Scientist: The target is a GP-PDE domain-containing protein, possibly just one domain of it: MTERIRHPYLDHPGPIAFAHRGGTANGLENTARQFRRAVEAGYRYIETDVHTTRDGRLVAFHDATLDRVTDGTGRIADLPWRDVARARVAGEEPVPLFEELLETFPEVRWNVDVKAEAALLPFLDLVGRTGSWDRICLGSFSEARVVRAQRLAGPRLATSYGTRGC

The starting design is a minibinder of 77 residues: MSKKFEAIVELDEDGNFIKVKIGYIINGKIKVEGMVHFLGASLEEVIEFFKKLLKKVKDKKEREAIKKLIKKLESLQ

Predicted starting complex, target first:
């Protein structure tokens, strides 16, 4: 727990500024459109949230249910990806797969709030499979989840459970 | 008048964490349309960040909110 070597996630010239959910204008939070706008405006750090579908696909989404920001209904964890894929944020934008966001925005370093326990292992597996450890900081309001993630992934995973103190 | 697109600044207990919420003010509360938080940044660095951001943002209401935000942050110095 003592600082000896700064994690590569934090290696950035100038202030580290996080665009929360990529921006929420017009109800388009956590969409590829908003993430692109943030990158074009010069952000290199983006906060997002992940849930897993019933069949194990990780999506960028804040609420446990589709109802507030999409034309779909239901709990993401209870729906297969194919059903989540039909929902449109603000009637316009698809719910993105997080794995596709990693590929689409290679210059972005992500602060990812893992919103459900069921998403933790799929998330760590994805980061490992894509070799994205230097671009990922795991956050959570659950201290237990952060500790478990640290135990599973070791020091290669940046974590930010301290942001809960805000 | 009561529905303004503005920005507000929140600090932690020690002033070490700076969070900026951008959105509409409705009945004294903000309906957040965007949020930025800074890790390890001084107030001066936050101001510089938004001055640079202003050069790239095209939306008129966002530009006006960022301009007001910069003036507000400068008043805290």
């Amino acid at each position: 727990m003592t600082e000896r070597i700064r994690h590569p996630y934090l290696d950035h010239p100038g202030p580290i500024a996080f665009a929360h959910r990529g921006g929420t204008a017009n109800g388009l939070e956590n969409t590829a459109r908003q993430f692109r706008r943030a990158v074009e405006a010069g952000y290199r750090y983006i906060e997002t949230d992940v849930h897993t579908t019933r069949d194990g696909r990780l999506v960028a989404f804040h609420d446990a249910t589709l109802d507030r920001v999409t034309d779909g209904t239901g709990r993401i964890a209870d729906l297969p990806w194919r059903d989540v894929a039909r929902a449109r944020v603000a009637g316009e934008e698809p719910v993105p797969l997080f794995e596709e966001l990693l590929e689409t925005f290679p210059e972005v370093r992500w602060n990812v709030d893992v919103k459900a326990e069921a998403a933790l292992l799929p998330f760590l597996d994805l980061v490992g499979r894509t070799g994205s450890w230097d671009r990922i900081c795991l956050g959570s309001f659950s201290e237990a989840r952060v500790v478990r993630a640290q135990r599973l992934a070791g020091p290669r995973l940046a974590t930010s459970y301290g942001t809960r103190g805000c | 008048m009561s529905k303004k697109f503005e920005a507000i600044v929140e600090l932690d207990e020690d002033g070490n964490f700076i969070k900026v919420k951008i959105g509409y003010i409705i009945n004294g509360k903000i309906k957040v349309e965007g949020m930025v938080h800074f890790l390890g940044a001084s107030l001066e660095e936050v101001i510089e960040f938004f001055k640079k951001l202003l050069k790239k943002v095209k939306d008129k209401k966002e530009r006006e909110a960022i301009k007001k935000l910069i003036k507000k942050l400068e008043s805290l110095q």

How does it sit on the target?

Colleague: Every structure and binding outcome here is a computer prediction, not a measurement. The binder lays its third strand alongside a target strand. Binder Met35, His37 and Leu39 form backbone hydrogen bonds with target His20, Phe18 and Ile16, respectively, while binder residues 32 to 34 meet the target loop at Thr24 and Ala25. Binder Val36 and Phe38, with Phe49 and Leu53 from the first helix, cover a largely hydrophobic patch made of target Pro15, Ala17, Ala41 and Tyr43.

Scientist: Suppose someone swaps in A41L on the binder. Would that be an upgrade for binding?

Colleague: No, a predicted downgrade. Binder Ala41 sits in a loop and only grazes target Pro15. With leucine, the binder cannot be placed reliably, perhaps because the loop has little room for a larger side chain. The start remains the working design.

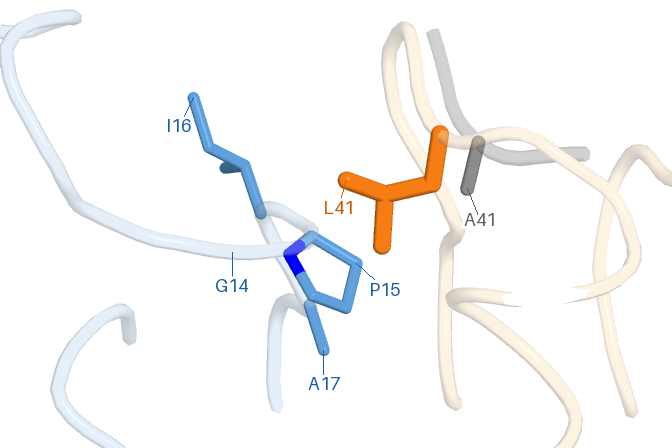
A41L overlaid on the earlier pose, with the old side chain gray, the new one orange, and target Gly14, Pro15, Ile16 and Ala17 blue. Only one of the repeated predictions is pictured each time, with dashes for its possible hydrogen bonds; a bond that most other predictions lack is treated as absent in the text.

Scientist: Would the H37S variant hurt the binder's grip on the target?

Colleague: No, it is predicted to improve it. Binder His37 rests against target Phe18. Serine keeps the backbone bond to Phe18 but lies against target His20 and hydrogen-bonds to it, which may explain the gain. Although binder Phe49 loses touch with target Pro15, this becomes the working design.

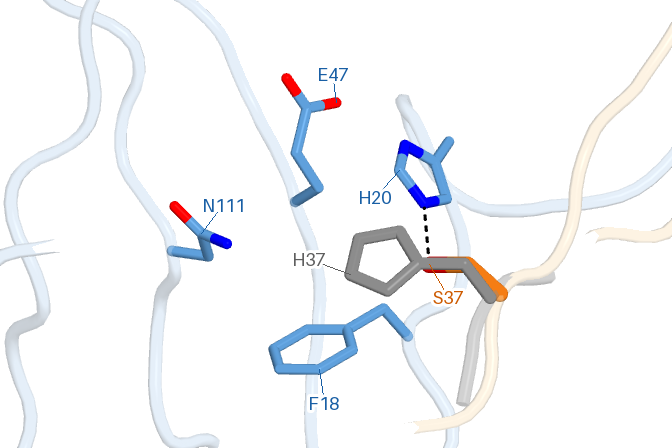
H37S with target Phe18, His20, Glu47 and Asn111.

Scientist: Is V36F expected to enhance affinity or reduce it?

Colleague: It is expected to reduce it sharply. Binder Val36, in the pairing strand, nestles against target Tyr43, and the phenylalanine design finds no dependable binding position. Valine is compact and suits strands, whereas a bulky ring probably crowds this spot. Valine stays.

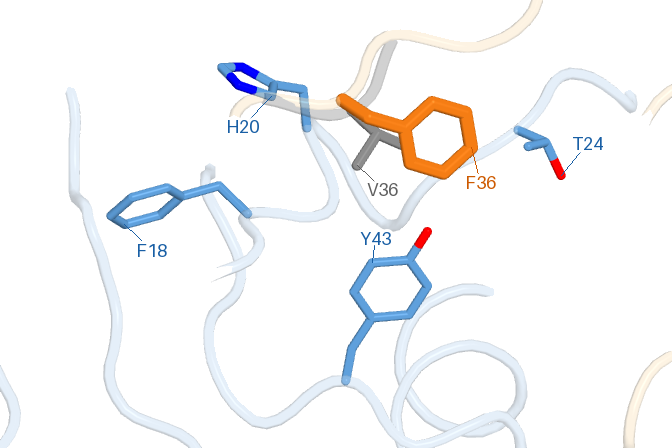
V36F overlaid on the earlier pose, with target Phe18, His20, Thr24 and Tyr43.

Scientist: Briefly, what does F38Y do to binding?

Colleague: It impairs predicted binding severely. Binder Phe38, further along that strand, covers target Ala17, and with tyrosine the pose becomes uncertain. The only addition is a hydroxyl, which may be costly to bury without a polar partner. The swap is dropped.

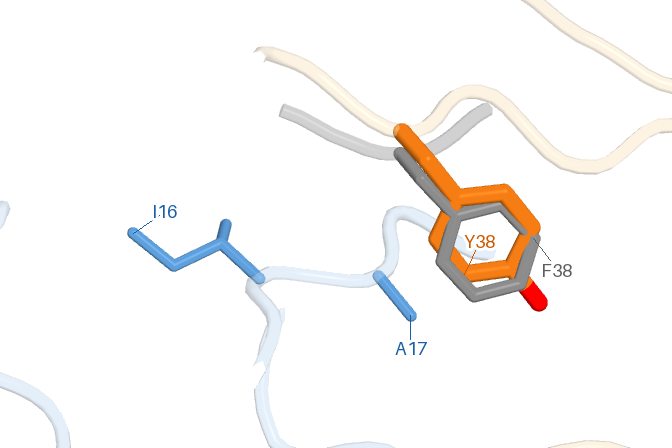
F38Y overlaid on the earlier pose, with target Ile16 and Ala17.

Scientist: Does the G34E variant lose affinity for the target?

Colleague: No, it gains predicted affinity. Binder Gly34 only skims target Gly23, Thr24 and Ala25, and glutamate is similarly light against Gly22, Gly23, Thr24 and Tyr43. Binder Phe49 does regain target Pro15. The local contacts explain little, though replacing a flexible glycine may steady the strand. Glu34 joins Ser37 in the working design.

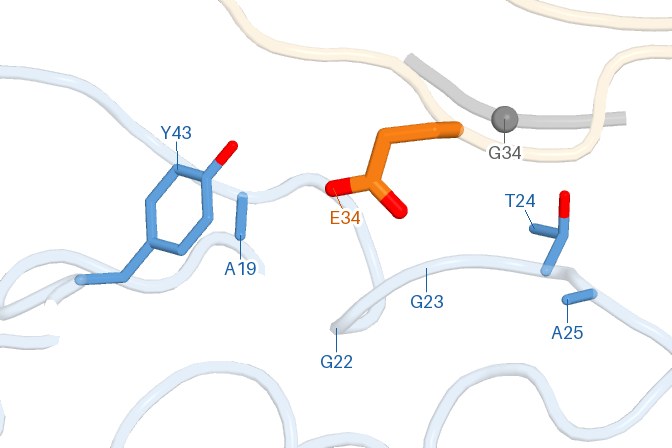
G34E with target Ala19, Gly22, Gly23, Thr24, Ala25 and Tyr43.

Scientist: Frankly, is F38Y bad news for binding with Glu34 in place?

Colleague: Yes, modelled binding again suffers badly. Where binder Phe38 sits against target Ala17, tyrosine leaves no trustworthy pose. Seeing this in both backgrounds strengthens the inference that the ring needs to be nonpolar, and Phe38 stays.

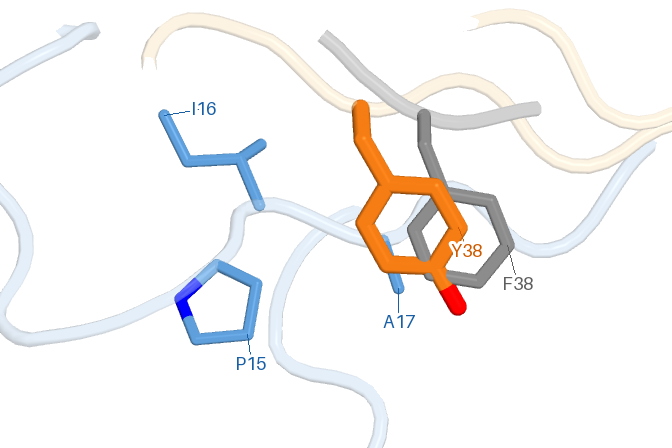
F38Y with target Pro15, Ile16 and Ala17.

Scientist: Suppose someone swaps in S37H and L53Q together. Is that an upgrade?

Colleague: Yes, a predicted upgrade. Binder His37 returns to target Phe18, giving up serine's contacts with His20. In the first helix, Gln53 lies against target Ala41 and Tyr43 as leucine does, and adds a hydrogen bond to Tyr43, while binder Lys56 leaves target Ala41. Glutamine's mix of reach and polarity plausibly suits a tyrosine, but neither swap is isolated here. Both enter the working design.

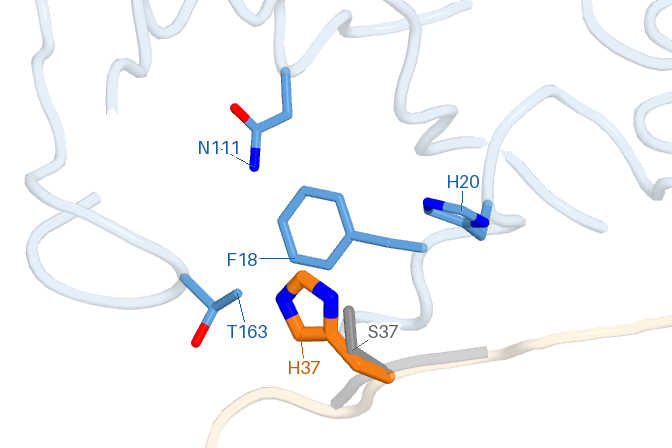
S37H with target Phe18, His20, Asn111 and Thr163.

Scientist: Would V32N hurt the binder's grip?

Colleague: Yes, it is predicted to weaken it greatly. The backbone of binder Val32 hydrogen-bonds to target Thr24, whereas asparagine makes no lasting contact. Neighbouring binder Glu33 also loses its backbone pairing with target Thr24 and Ala25, and its packing against Ala25. Asparagine favors strands less than valine does, so this end may fray. Val32 is kept.

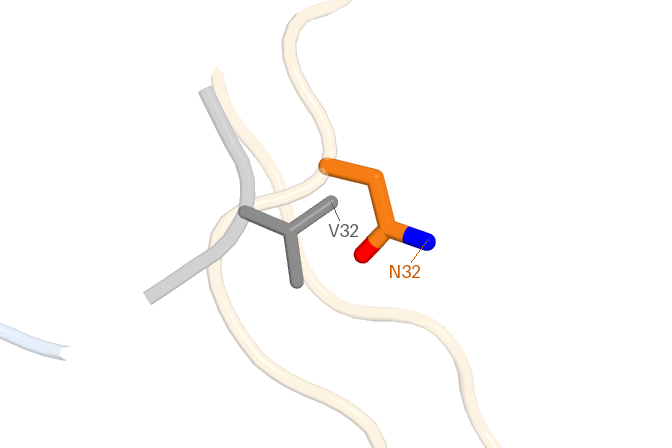
V32N, with no target residue near enough to draw.

Scientist: Are H37L and F49S together expected to enhance affinity or reduce it?

Colleague: They are expected to reduce it by a wide margin. Binder His37 pairs with and leans on target Phe18, while binder Phe49 spans target Pro15, Ala17 and Tyr43. The new design has no reliable placement. Serine would plausibly leave that patch uncovered, but the blame cannot be divided between the swaps. Neither is kept.

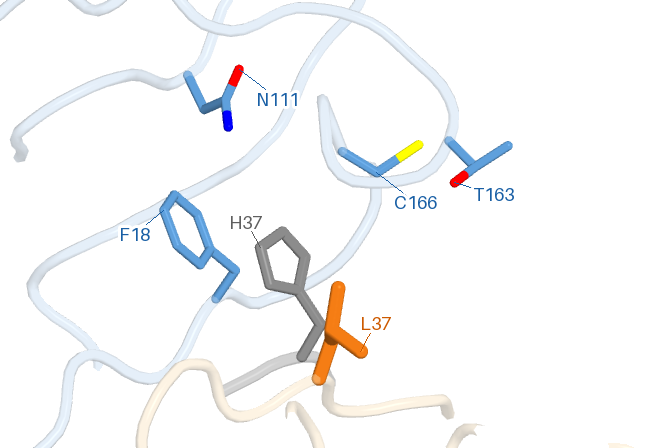
H37L with target Phe18, Asn111, Thr163 and Cys166.

Scientist: In short, how does V32E affect binding?

Colleague: It impairs computed binding. Binder Glu32 merely brushes target Thr24, without valine's backbone bond, and binder Glu33 loses its pairing and packing with target Ala25. The loss is smaller than with asparagine, but both suggest that a branched, strand-favoring residue holds this stretch in place. The working design is unchanged.

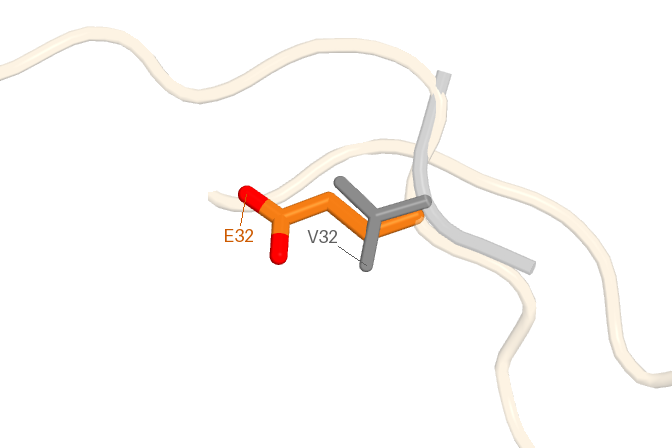
V32E, with no target residue within drawing range.

Scientist: Does the F17V variant lose affinity?

Colleague: No, it is predicted to gain affinity. Binder position 17 lies in a loop, and neither phenylalanine nor valine touches the target consistently, so the contacts do not explain the result. Val17 is carried forward.

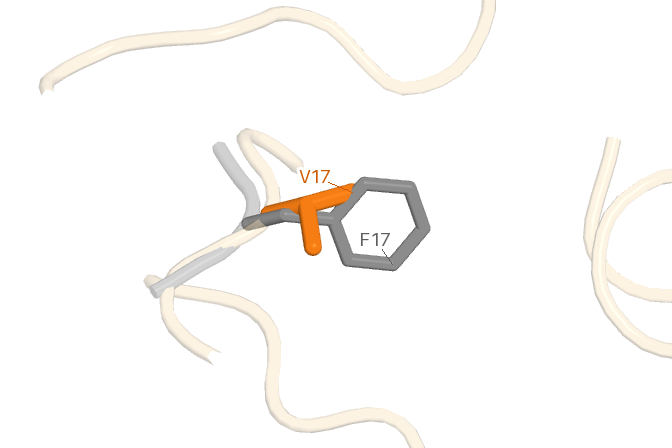
F17V, with no target residue close enough to appear.

Scientist: Plainly put, is Q53D bad news for binding?

Colleague: Yes, predicted binding suffers heavily. Binder Gln53 fits against target Ala41 and Tyr43 and hydrogen-bonds to the tyrosine, while aspartate hardly reaches either. Leucine and glutamine both make that contact, so aspartate is probably too short, and its charge may suit the patch poorly. Gln53 stays.

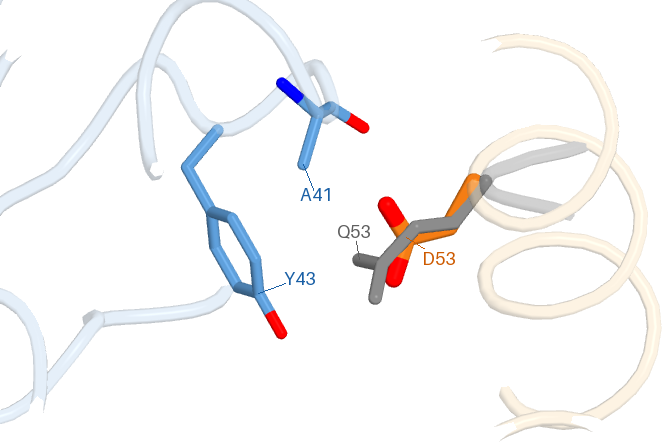
Q53D with target Ala41 and Tyr43.

Scientist: Suppose I22R goes in. Would that be an upgrade?

Colleague: Yes, a computed upgrade. Binder Ile22, in the second strand, has no persistent target contact. Arginine comes near target Arg37, a like charge that would ordinarily repel it. However, binder Glu34 now settles against target Tyr43 and hydrogen-bonds to it, so the benefit may be indirect. Arg22 joins the working design.

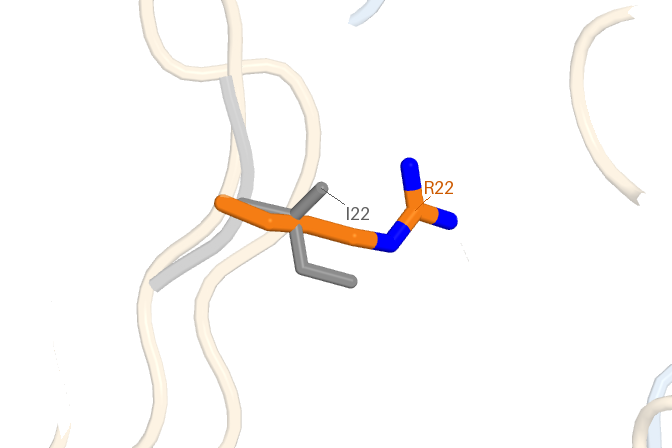
I22R, with no target residue near enough to be shown.

Scientist: Would H37R hurt the binder's grip?

Colleague: No, predicted binding holds steady. Arginine at binder position 37 retains the backbone bond and packing with target Phe18, though not histidine's contact with target Arg164. Histidine, serine and arginine all preserve that backbone bond, which may be why the position tolerates variety. His37 remains.

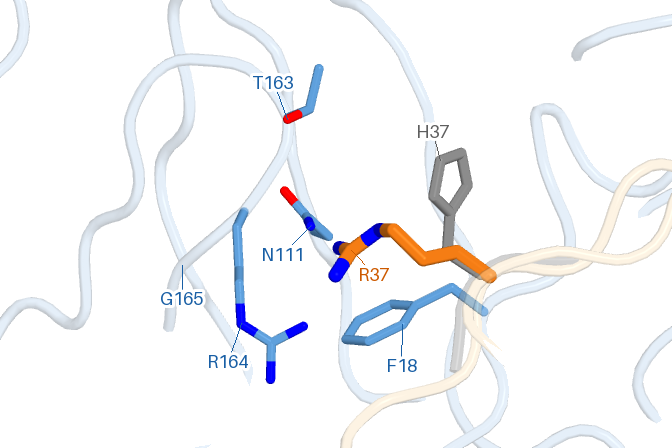
H37R with target Phe18, Asn111, Thr163, Arg164 and Gly165.

Scientist: Does the F50M variant lose affinity?

Colleague: No, modelled affinity is about the same. Binder Phe50, in the first helix, only grazes target Tyr43. Methionine makes no regular target contact, and binder Lys56 regains target Ala41. The position seems peripheral enough to accept another hydrophobic side chain, but the working design keeps Phe50.

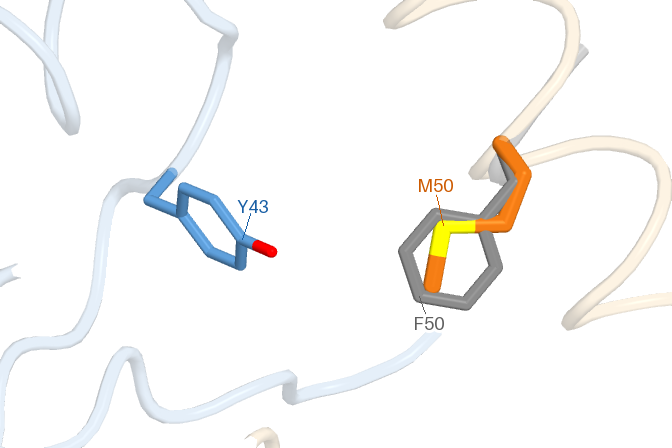
F50M with target Tyr43.

Scientist: Which design comes out best overall?

Colleague: The one carrying F17V, I22R, G34E and L53Q: MSKKFEAIVELDEDGNVIKVKRGYIINGKIKVEEMVHFLGASLEEVIEFFKKQLKKVKDKKEREAIKKLIKKLESLQ

Its predicted binding is far better than the start's, and its interface is modelled with confidence. Alongside the strand pairing, binder Glu34 and Glu62 form salt bridges with target Arg37, and binder Val57 rests on target Ala41.

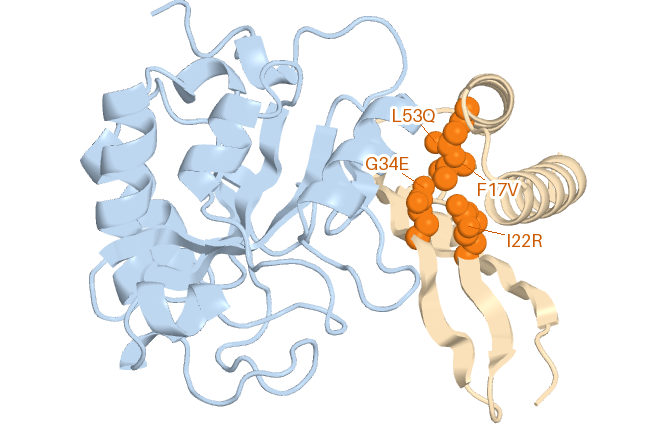
The whole final complex, with the target pale blue, the binder pale orange, and side chains that differ from the start as orange spheres.

Scientist: So what does this target want from a binder?

Colleague: The predictions favor a well-formed strand, with binder residues 32 to 39 offering backbone hydrogen bonds to target Ile16, Phe18, His20, Thr24 and Ala25. Along it, they prefer valine at 32, glutamate at 34 near target Arg37 and Tyr43, compact valine at 36, and phenylalanine at 38 over target Ala17. Binder position 37 is more forgiving, accepting histidine, serine or arginine.

From the helix, the favored designs keep Phe49 across the hydrophobic patch and place a long, neutral, hydrogen-bonding side chain at 53 against target Tyr43. Binder Val17 and Arg22 are also favored, for less clear reasons. The predictions argue against extra bulk at binder positions 36 and 41, a hydroxyl on the ring at 38, asparagine or glutamate at 32, a short acid at 53, and leucine at 37 combined with serine at 49.